# Recognition of SufU by a nanobody

The target is SufU, a zinc-dependent sulfurtransferase from Alphaproteobacteria, or possibly one domain of it. The site combines several helices, a strand edge and neighbouring loops.

Target sequence: MDAAALYQKQILALAREARASKRLDEPMHTASARNPTCGDRVTVDLNTDDDGRISAMGAKVEGCALCEAATGLMLTTMAGQRLSDTARFQDEITDWLEGKSDDTAIDGQDSFIPVKSFSARHGCVTLPFRALGKAAPKE

Starting nanobody: EVQLVESGGGLVQAGGSLRLSCAASGSISDDVSMGWYRQAPGKQRVVVASILSGGAILYSNSVKGRFTISRDNAKNTVYLQMNSLKPEDTAVYYCWLFDGSGKFYWGQGTQVTVSS

Predicted starting complex, target first:
Amino acid sequence: MDAAALYQKQILALAREARASKRLDEPMHTASARNPTCGDRVTVDLNTDDDGRISAMGAKVEGCALCEAATGLMLTTMAGQRLSDTARFQDEITDWLEGKSDDTAIDGQDSFIPVKSFSARHGCVTLPFRALGKAAPKE
Amino acid sequence: EVQLVESGGGLVQAGGSLRLSCAASGSISDDVSMGWYRQAPGKQRVVVASILSGGAILYSNSVKGRFTISRDNAKNTVYLQMNSLKPEDTAVYYCWLFDGSGKFYWGQGTQVTVSS
């Protein structure tokens, strides 16, 4: 399997995670973000435990396969993270996509290496993390 | 309800190997994602290896080529084979499970300490 086929397989697997996700009933936190360029939208629901750690997540994606895959990455990497610690992911992923940093913030982020050269698609990848940042408390 | 129990942690010299196990019990569907995250002192939790519900495997860059995740579906057990261990791998390692309803589960963690 060549490298391009590997990335396609990983992207599709992540998108499947997002498509299988459902909105949470009565979530403790919810927020949406919209990509103004293409109209894609991600809504994120989450619950936290007594320590402020993410204990449940759901999402709805109205968008392209890259947006679905980025949402799948979010859904599979937030287990036990403190919600307050997640606010920085949007900026860190953006910097990585733009080549300003070589450091990945999240397990599986390398699935999006092919997107780095397509700047018009960067918003697809950051969108779920923008929604997550809106759901996180500002303190 | 799902319970996760990790085992296999310990003290090992740099360059050595450990194999972690995580047994899941309770009402578990076949279509779950499972994986491992770790937390070093004073640092945030980071996911290091995942097996997604469709079978795809993801690794963080810091462990690619050194760690191998596998799952025994018959036993609802996930393993993390850790080779070529480095002092920076020292952390508490937690197993996690994400079910189709959106719930996360994680275990109590197992300490891995890599000495120079």
């Amino acid at each position: 399997m060549d490298a391009a086929a590997l990335y396609q397989k990983q992207i599709l697997a992540l998108a499947r995670e997002a498509r299988a996700s459902k909105r949470l009933d009565e979530p403790m936190h919810t927020a949406s973000a919209r990509n103004p360029t293409c109209g894609d939208r991600v809504t994120v629901d989450l619950n936290t435990d007594d320590d402020g750690r993410i204990s449940a997540m759901g999402a709805k994606v109205e968008g392209c396969a890259l947006c679905e895959a980025a949402t799948g990455l979010m859904l599979t990497t937030m287990a036990g993270q403190r919600l307050s610690d997640t606010a920085r992911f949007q900026d860190e992923i953006t910097d990585w996509l733009e080549g300003k940093s070589d450091d990945t913030a999240i397990d599986g982020q390398d699935s999006f290496i092919p997107v780095k050269s397509f700047s018009a698609r960067h918003g697809c990848v950051t969108l779920p993390f923008r929604a997550l940042g809106k759901a996180a408390p500002k303190e | 309800e799902v319970q996760l129990v990790e085992s296999g942690g310990g003290l090992v010299q740099a360059g050595g190997s450990l194999r972690l196990s995580c047994a899941a019990s309770g009402s578990i569907s076949d279509d779950v994602s499972m994986g491992w995250y770790r937390q070093a002192p004073g640092k945030q939790r980071v996911v290091v290896a995942s097996i997604l519900s469709g079978g795809a495997i993801l690794y963080s860059n810091s462990v690619k080529g050194r760690f191998t995740i596998s799952r025994d579906n018959a036993k609802n057990t996930v393993y993390l084979q850790m080779n070529s261990l480095k002092p920076e791998d020292t952390a508490v390692y937690y197993c996690w499970l994400f079910d189709g309803s959106g719930k996360f589960y994680w275990g109590q963690g197992t300490q891995v300490t890599v000495s120079s």

All structures and outcomes here are computed predictions, untested by experiment. Numbering is sequential along each chain and follows no antibody scheme. Every edit is made in the binder, on the best design so far, called the current lead.

## The strand edge and the helix facing CDR2

K103Q changes a CDR3 lysine that grazes target Ser55 and Ala56. The swap is predicted to leave an equally good binder and is not kept. Glutamine hydrogen-bonds to the Ser55 backbone, apparently to little benefit.

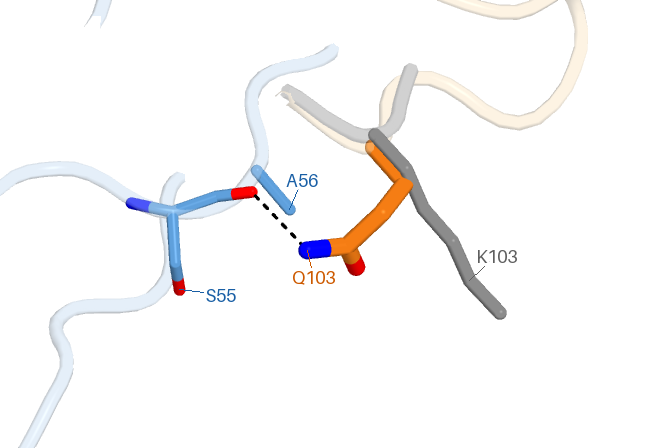
K103Q beside target Ser55 and Ala56, with the old side chain gray, the new one orange and target residues blue. In every panel, a dashed line is a polar contact in that particular model; the text counts only contacts that most of the models share.

S53Y/A56W replaces a CDR2 serine hydrogen-bonded to target Glu17 and an alanine brushing target Ala13. This variant loses predicted affinity. Tyrosine meets target Arg16 and tryptophan meets target Lys9 and Ala13, but these contacts may not repay the lost side-chain bond to Glu17.

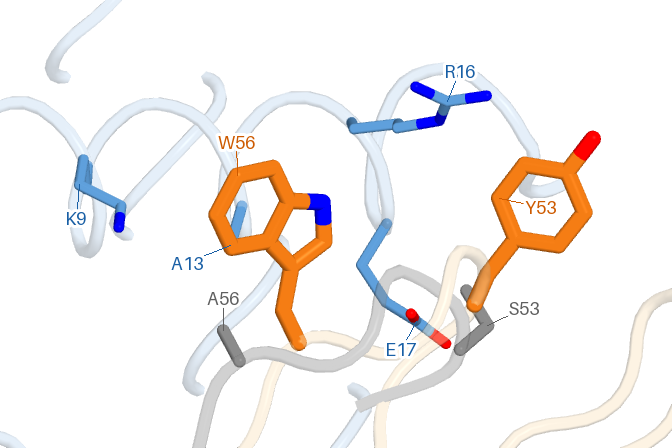
S53Y/A56W with target Lys9, Ala13, Arg16 and Glu17.

F104H alters a CDR3 phenylalanine that lies against target Ile54 through Met57, Met78 and Ala79, and pairs its backbone with Ser55. The predicted effect is a reduction in binding. Histidine loses the pairing, Ile54 and both methionines, suggesting that a smaller, polar ring suits this hydrophobic patch poorly.

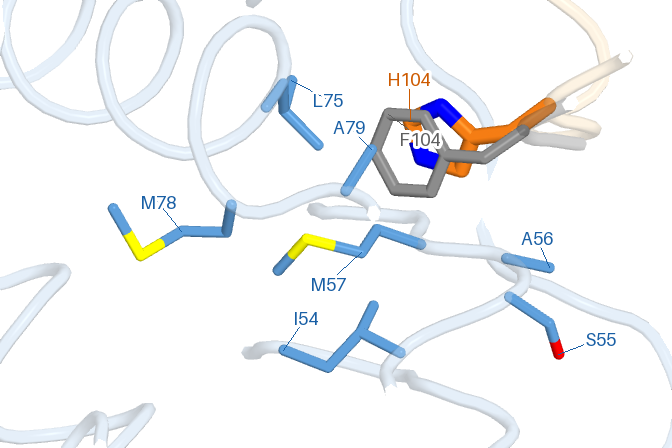
F104H with target Ile54, Ser55, Met57 and Met78.

F104I puts a branched aliphatic side chain in the same patch. The model makes this a weaker binder. Isoleucine retains the backbone pairing but misses target Met57 and Met78, so reach and shape probably matter alongside hydrophobicity.

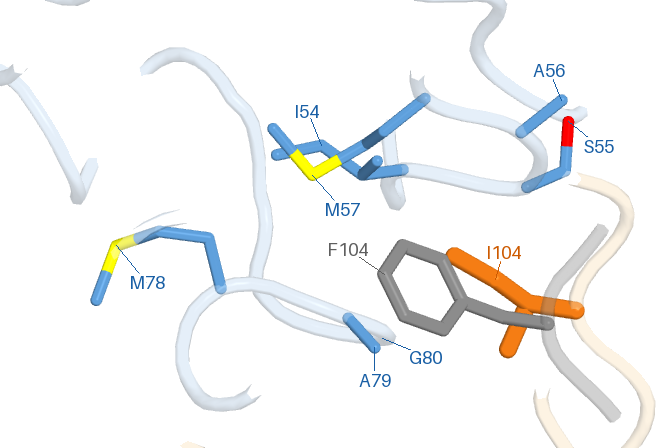
F104I with target Ser55, Met57, Met78 and Ala79.

S53H/L58P/S101K changes the serine bonded to target Glu17, a leucine against target Gln10 and a serine near target Leu24. The variant is predicted to lose affinity. Histidine preserves the Glu17 bonds and lysine remains peripheral, while proline has no stable contact. Proline may also disturb the backbone, though its effect is not isolated.

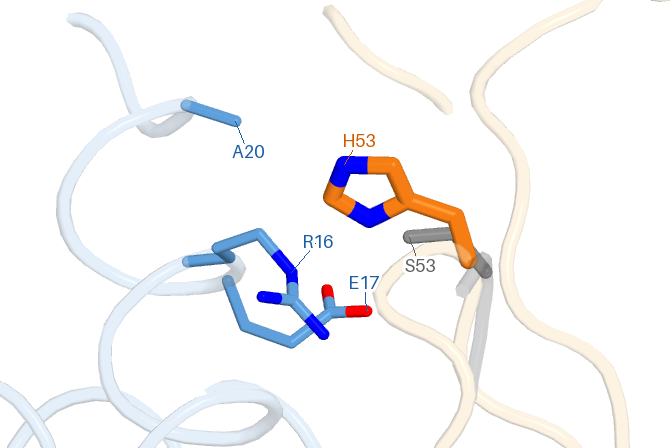
S53H with target Arg16, Glu17 and Ala20.

S53R changes only the serine bonded to target Glu17. Predicted binding improves, and this becomes the current lead. Arginine keeps the backbone hydrogen bond, forms a salt bridge with Glu17 and lies along target Arg16 and Ala20, while binder Asp31 pairs with Arg16. Complementary charges plausibly help in this background.

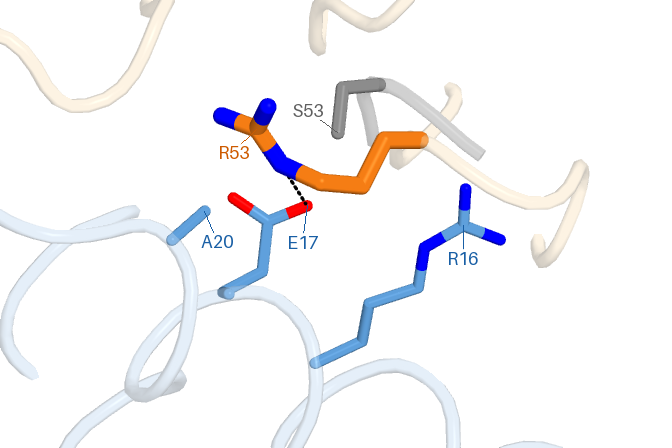
S53R with target Arg16, Glu17 and Ala20.

## The CDR3 loop and the hydrophobic contacts

G100F/G102F/F104L replaces two glycines, backbone-bonded to target Lys22 and Met57 respectively, and the phenylalanine over target Met57 and Ala79. Together the swaps give a far weaker predicted binder. It cannot be placed reliably on the target, so contacts offer no explanation, although bulky replacements for glycine could distort the loop.

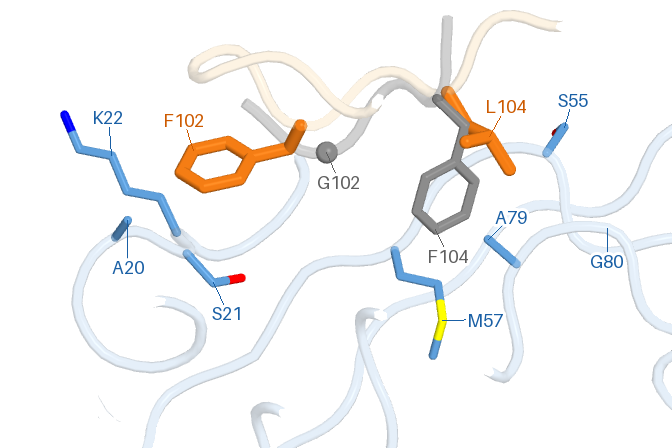
F104L and G102F with target Ser21, Lys22, Met57 and Ala79.

S101T/F104Y changes the serine near target Leu24 and that same phenylalanine. The variant gains predicted affinity, and both edits are carried forward. Tyrosine retains the ring contacts, pairs its backbone with target Ser55 and hydrogen-bonds to the backbone of target Leu75. Threonine still only skims Leu24, making the tyrosine hydroxyl a plausible but unproven cause.

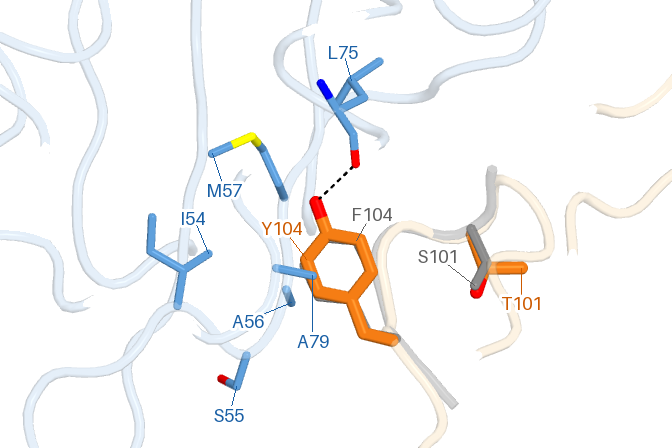
S101T/F104Y with target Ser55, Met57, Leu75 and Ala79.

S33A/L52K/Y59I alters a serine bonded to target Glu17, a leucine nestled among target Ala13, Leu14, Glu17 and Thr76, and a tyrosine grazing target Gly108. The computed effect is a large reduction in binding. No dependable arrangement emerges. Placing a charge in the leucine's partly nonpolar seat may be costly, as may removing the serine hydroxyl.

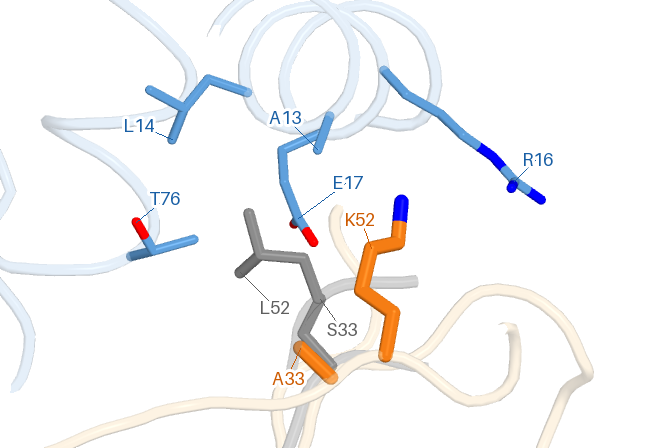
L52K and S33A, laid onto the earlier design's pose, with target Ala13, Leu14, Glu17 and Thr76.

K103Q returns on the current lead, where the lysine still brushes target Ser55 and Ala56. The swap again leaves an equally good binder in the model and is set aside. Its hydrogen bond to the Ser55 backbone may merely replace one to water.

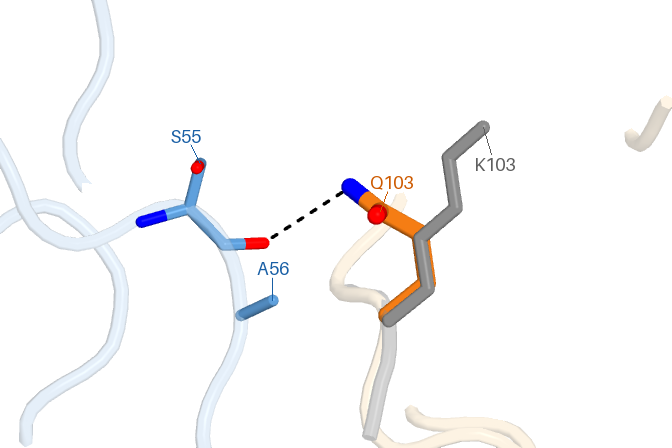
K103Q with target Ser55 and Ala56.

G54S/F98Y/K103Q combines that edit with changes to a glycine near target Arg16 and a phenylalanine against target Leu75. The variant gains computed affinity and becomes the current lead. Serine rests against Arg16, tyrosine keeps Leu75 while bonding to the target's Met57 backbone, and glutamine bonds as before. Since K103Q alone is neutral, the gain probably requires at least one of the other edits.

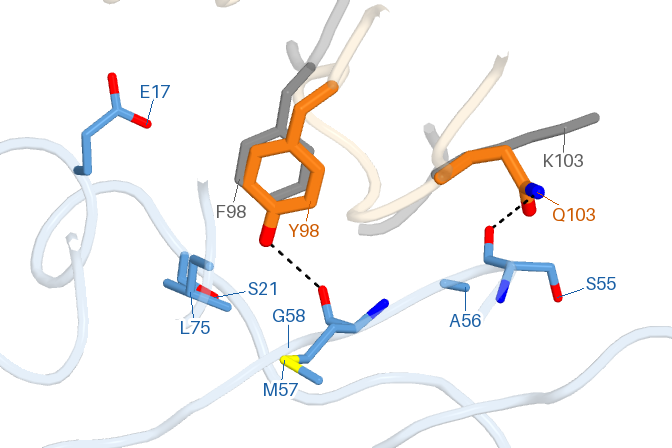
F98Y and K103Q with target Ser55, Met57 and Leu75.

## The periphery

V32L lengthens a CDR1 valine that has no lasting target contact. The predicted effect is neutral, and the current lead stands. Leucine finds no partner either, which probably explains the indifference.

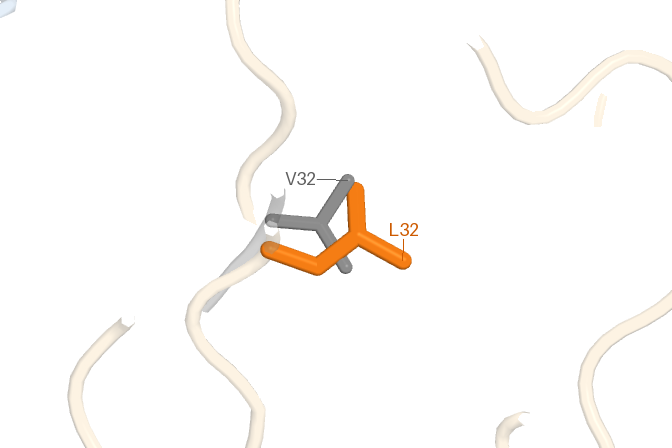
V32L, with no target residue close enough to draw.

V32L/G100S adds an edit at a glycine that by now also lacks a stable target contact. The pair is expected to bind equally well and is not adopted. Neither new side chain engages SufU, suggesting room for modest changes here.

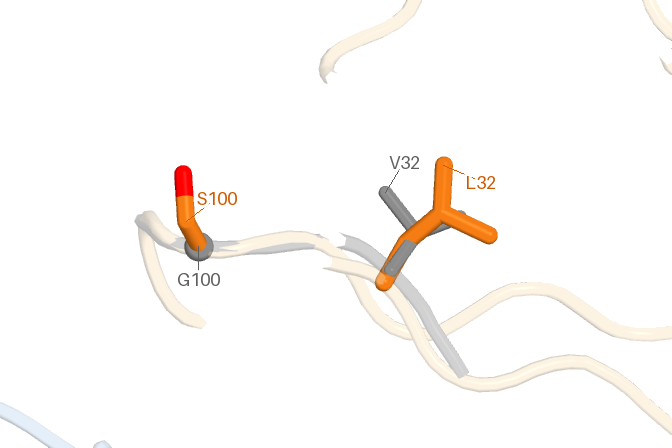
V32L/G100S, with no target residue close enough to draw.

## The surfaces around target Met57 and Glu17

S54G/Y98I/G102T replaces the serine against target Arg16, the tyrosine linking target Met57 and Leu75, and the glycine paired with the Met57 backbone. The variant loses much predicted affinity. Isoleucine meets target Thr76, threonine meets target Ser21, Lys22 and Gly58, and the Arg16 contact fades. Both hydrogen bonds to Met57 disappear, a likely part of the cost.

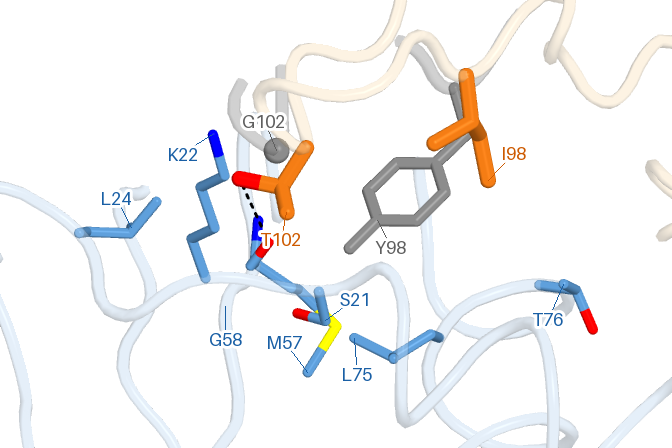
G102T and Y98I with target Ser21, Lys22, Met57, Leu75 and Thr76.

L52K/G102F changes the leucine among target Ala13, Leu14, Glu17 and Thr76, along with the glycine paired with target Met57. Modelled binding falls sharply. Phenylalanine keeps the backbone bond and reaches target Glu17, Ser21 and Leu75, whereas lysine retains only a glancing contact with Thr76. Lost leucine packing is a plausible cause, though neither edit is tested alone.

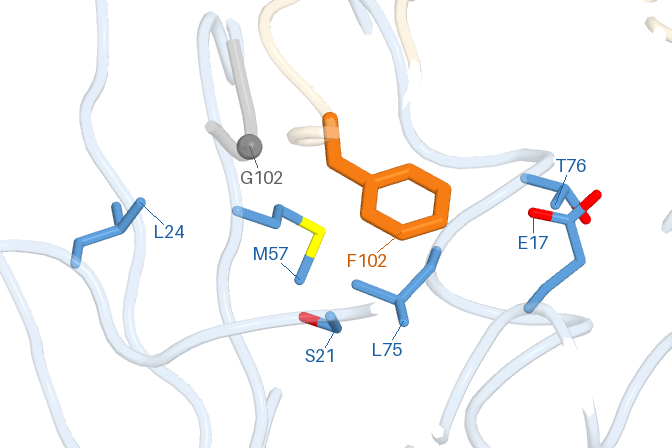
G102F with target Glu17, Ser21, Met57 and Leu75.

L58I/Y98K/Y104H alters the leucine on target Gln10 and Leu14 and the tyrosines bonded to the target's Met57 and Leu75 backbones. The swaps are predicted to weaken the binder. Isoleucine contacts target Leu14 and Thr76, and lysine forms a salt bridge with target Glu17. These apparently cannot offset the loss of both tyrosine bonds and histidine's smaller footprint.

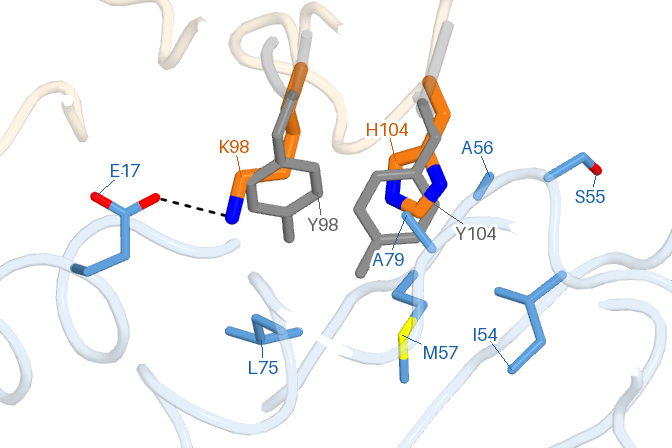
Y104H and Y98K with target Glu17, Ser55, Met57 and Leu75.

R53S/Y98K/Y104W replaces the same tyrosines and the arginine paired with target Glu17. This variant suffers a large loss of predicted affinity. Serine hydrogen-bonds to Glu17 and lysine to the backbone of target Leu75. Tryptophan, despite its size, misses target Ile54, Met57 and Met78, hinting that fit matters more than bulk, although the other edits may share the blame.

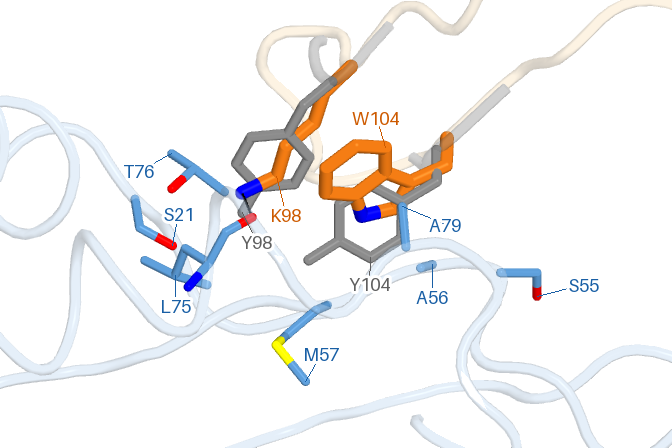
Y104W and Y98K with target Ser55, Met57, Leu75 and Ala79.

R53S/G100S changes that salt-bridging arginine and the glycine with no steady partner. The predicted effect is neutral, so the current lead stays. Binder Ser53 hydrogen-bonds to target Glu17, and binder Ser100 remains free. The salt bridge thus seems dispensable in this later background, for reasons the contacts do not settle.

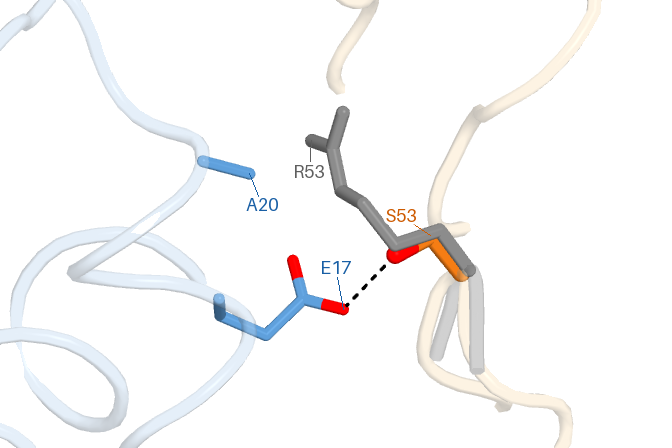
R53S with target Glu17 and Ala20.

## The whole interface

The best design carries S53R/G54S/F98Y/S101T/K103Q/F104Y. Its interface is modelled with confidence, and it is predicted to bind far better than the starting nanobody.

Final sequence: EVQLVESGGGLVQAGGSLRLSCAASGSISDDVSMGWYRQAPGKQRVVVASILRSGAILYSNSVKGRFTISRDNAKNTVYLQMNSLKPEDTAVYYCWLYDGTGQYYWGQGTQVTVSS

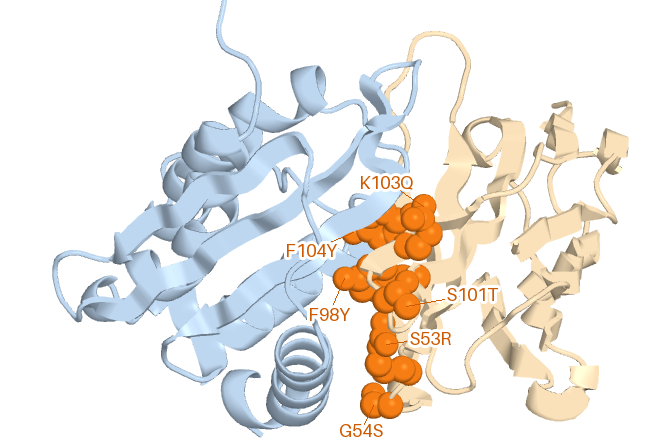
The final complex, with the target pale blue, the binder pale orange and side chains that differ from the start as orange spheres.

The predictions favor a CDR3 that satisfies the target's exposed backbone while covering the adjacent hydrophobic surface. Tyrosines at binder positions 98 and 104 do both around target Met57 and Leu75, and binder Gly102 and Tyr104 pair with the strand edge. At the helix, the favored arrangement is a hydrophobic binder Leu52 with hydrogen-bonding partners for target Glu17 at binder positions 33 and 53. Arginine at 53 helps early, though serine appears sufficient later. Binder Trp96 and framework residues such as Val47 and Trp106 extend the interface, but their preferences are untested.

Modest changes at binder positions 32, 100 and 103 appear tolerated. The predictions argue directly against histidine or isoleucine at 104. On the weaker evidence of combined edits, they also disfavor leucine or tryptophan there, lysine at 52, proline at 58, nonaromatic residues at 98 and larger residues in place of Gly102.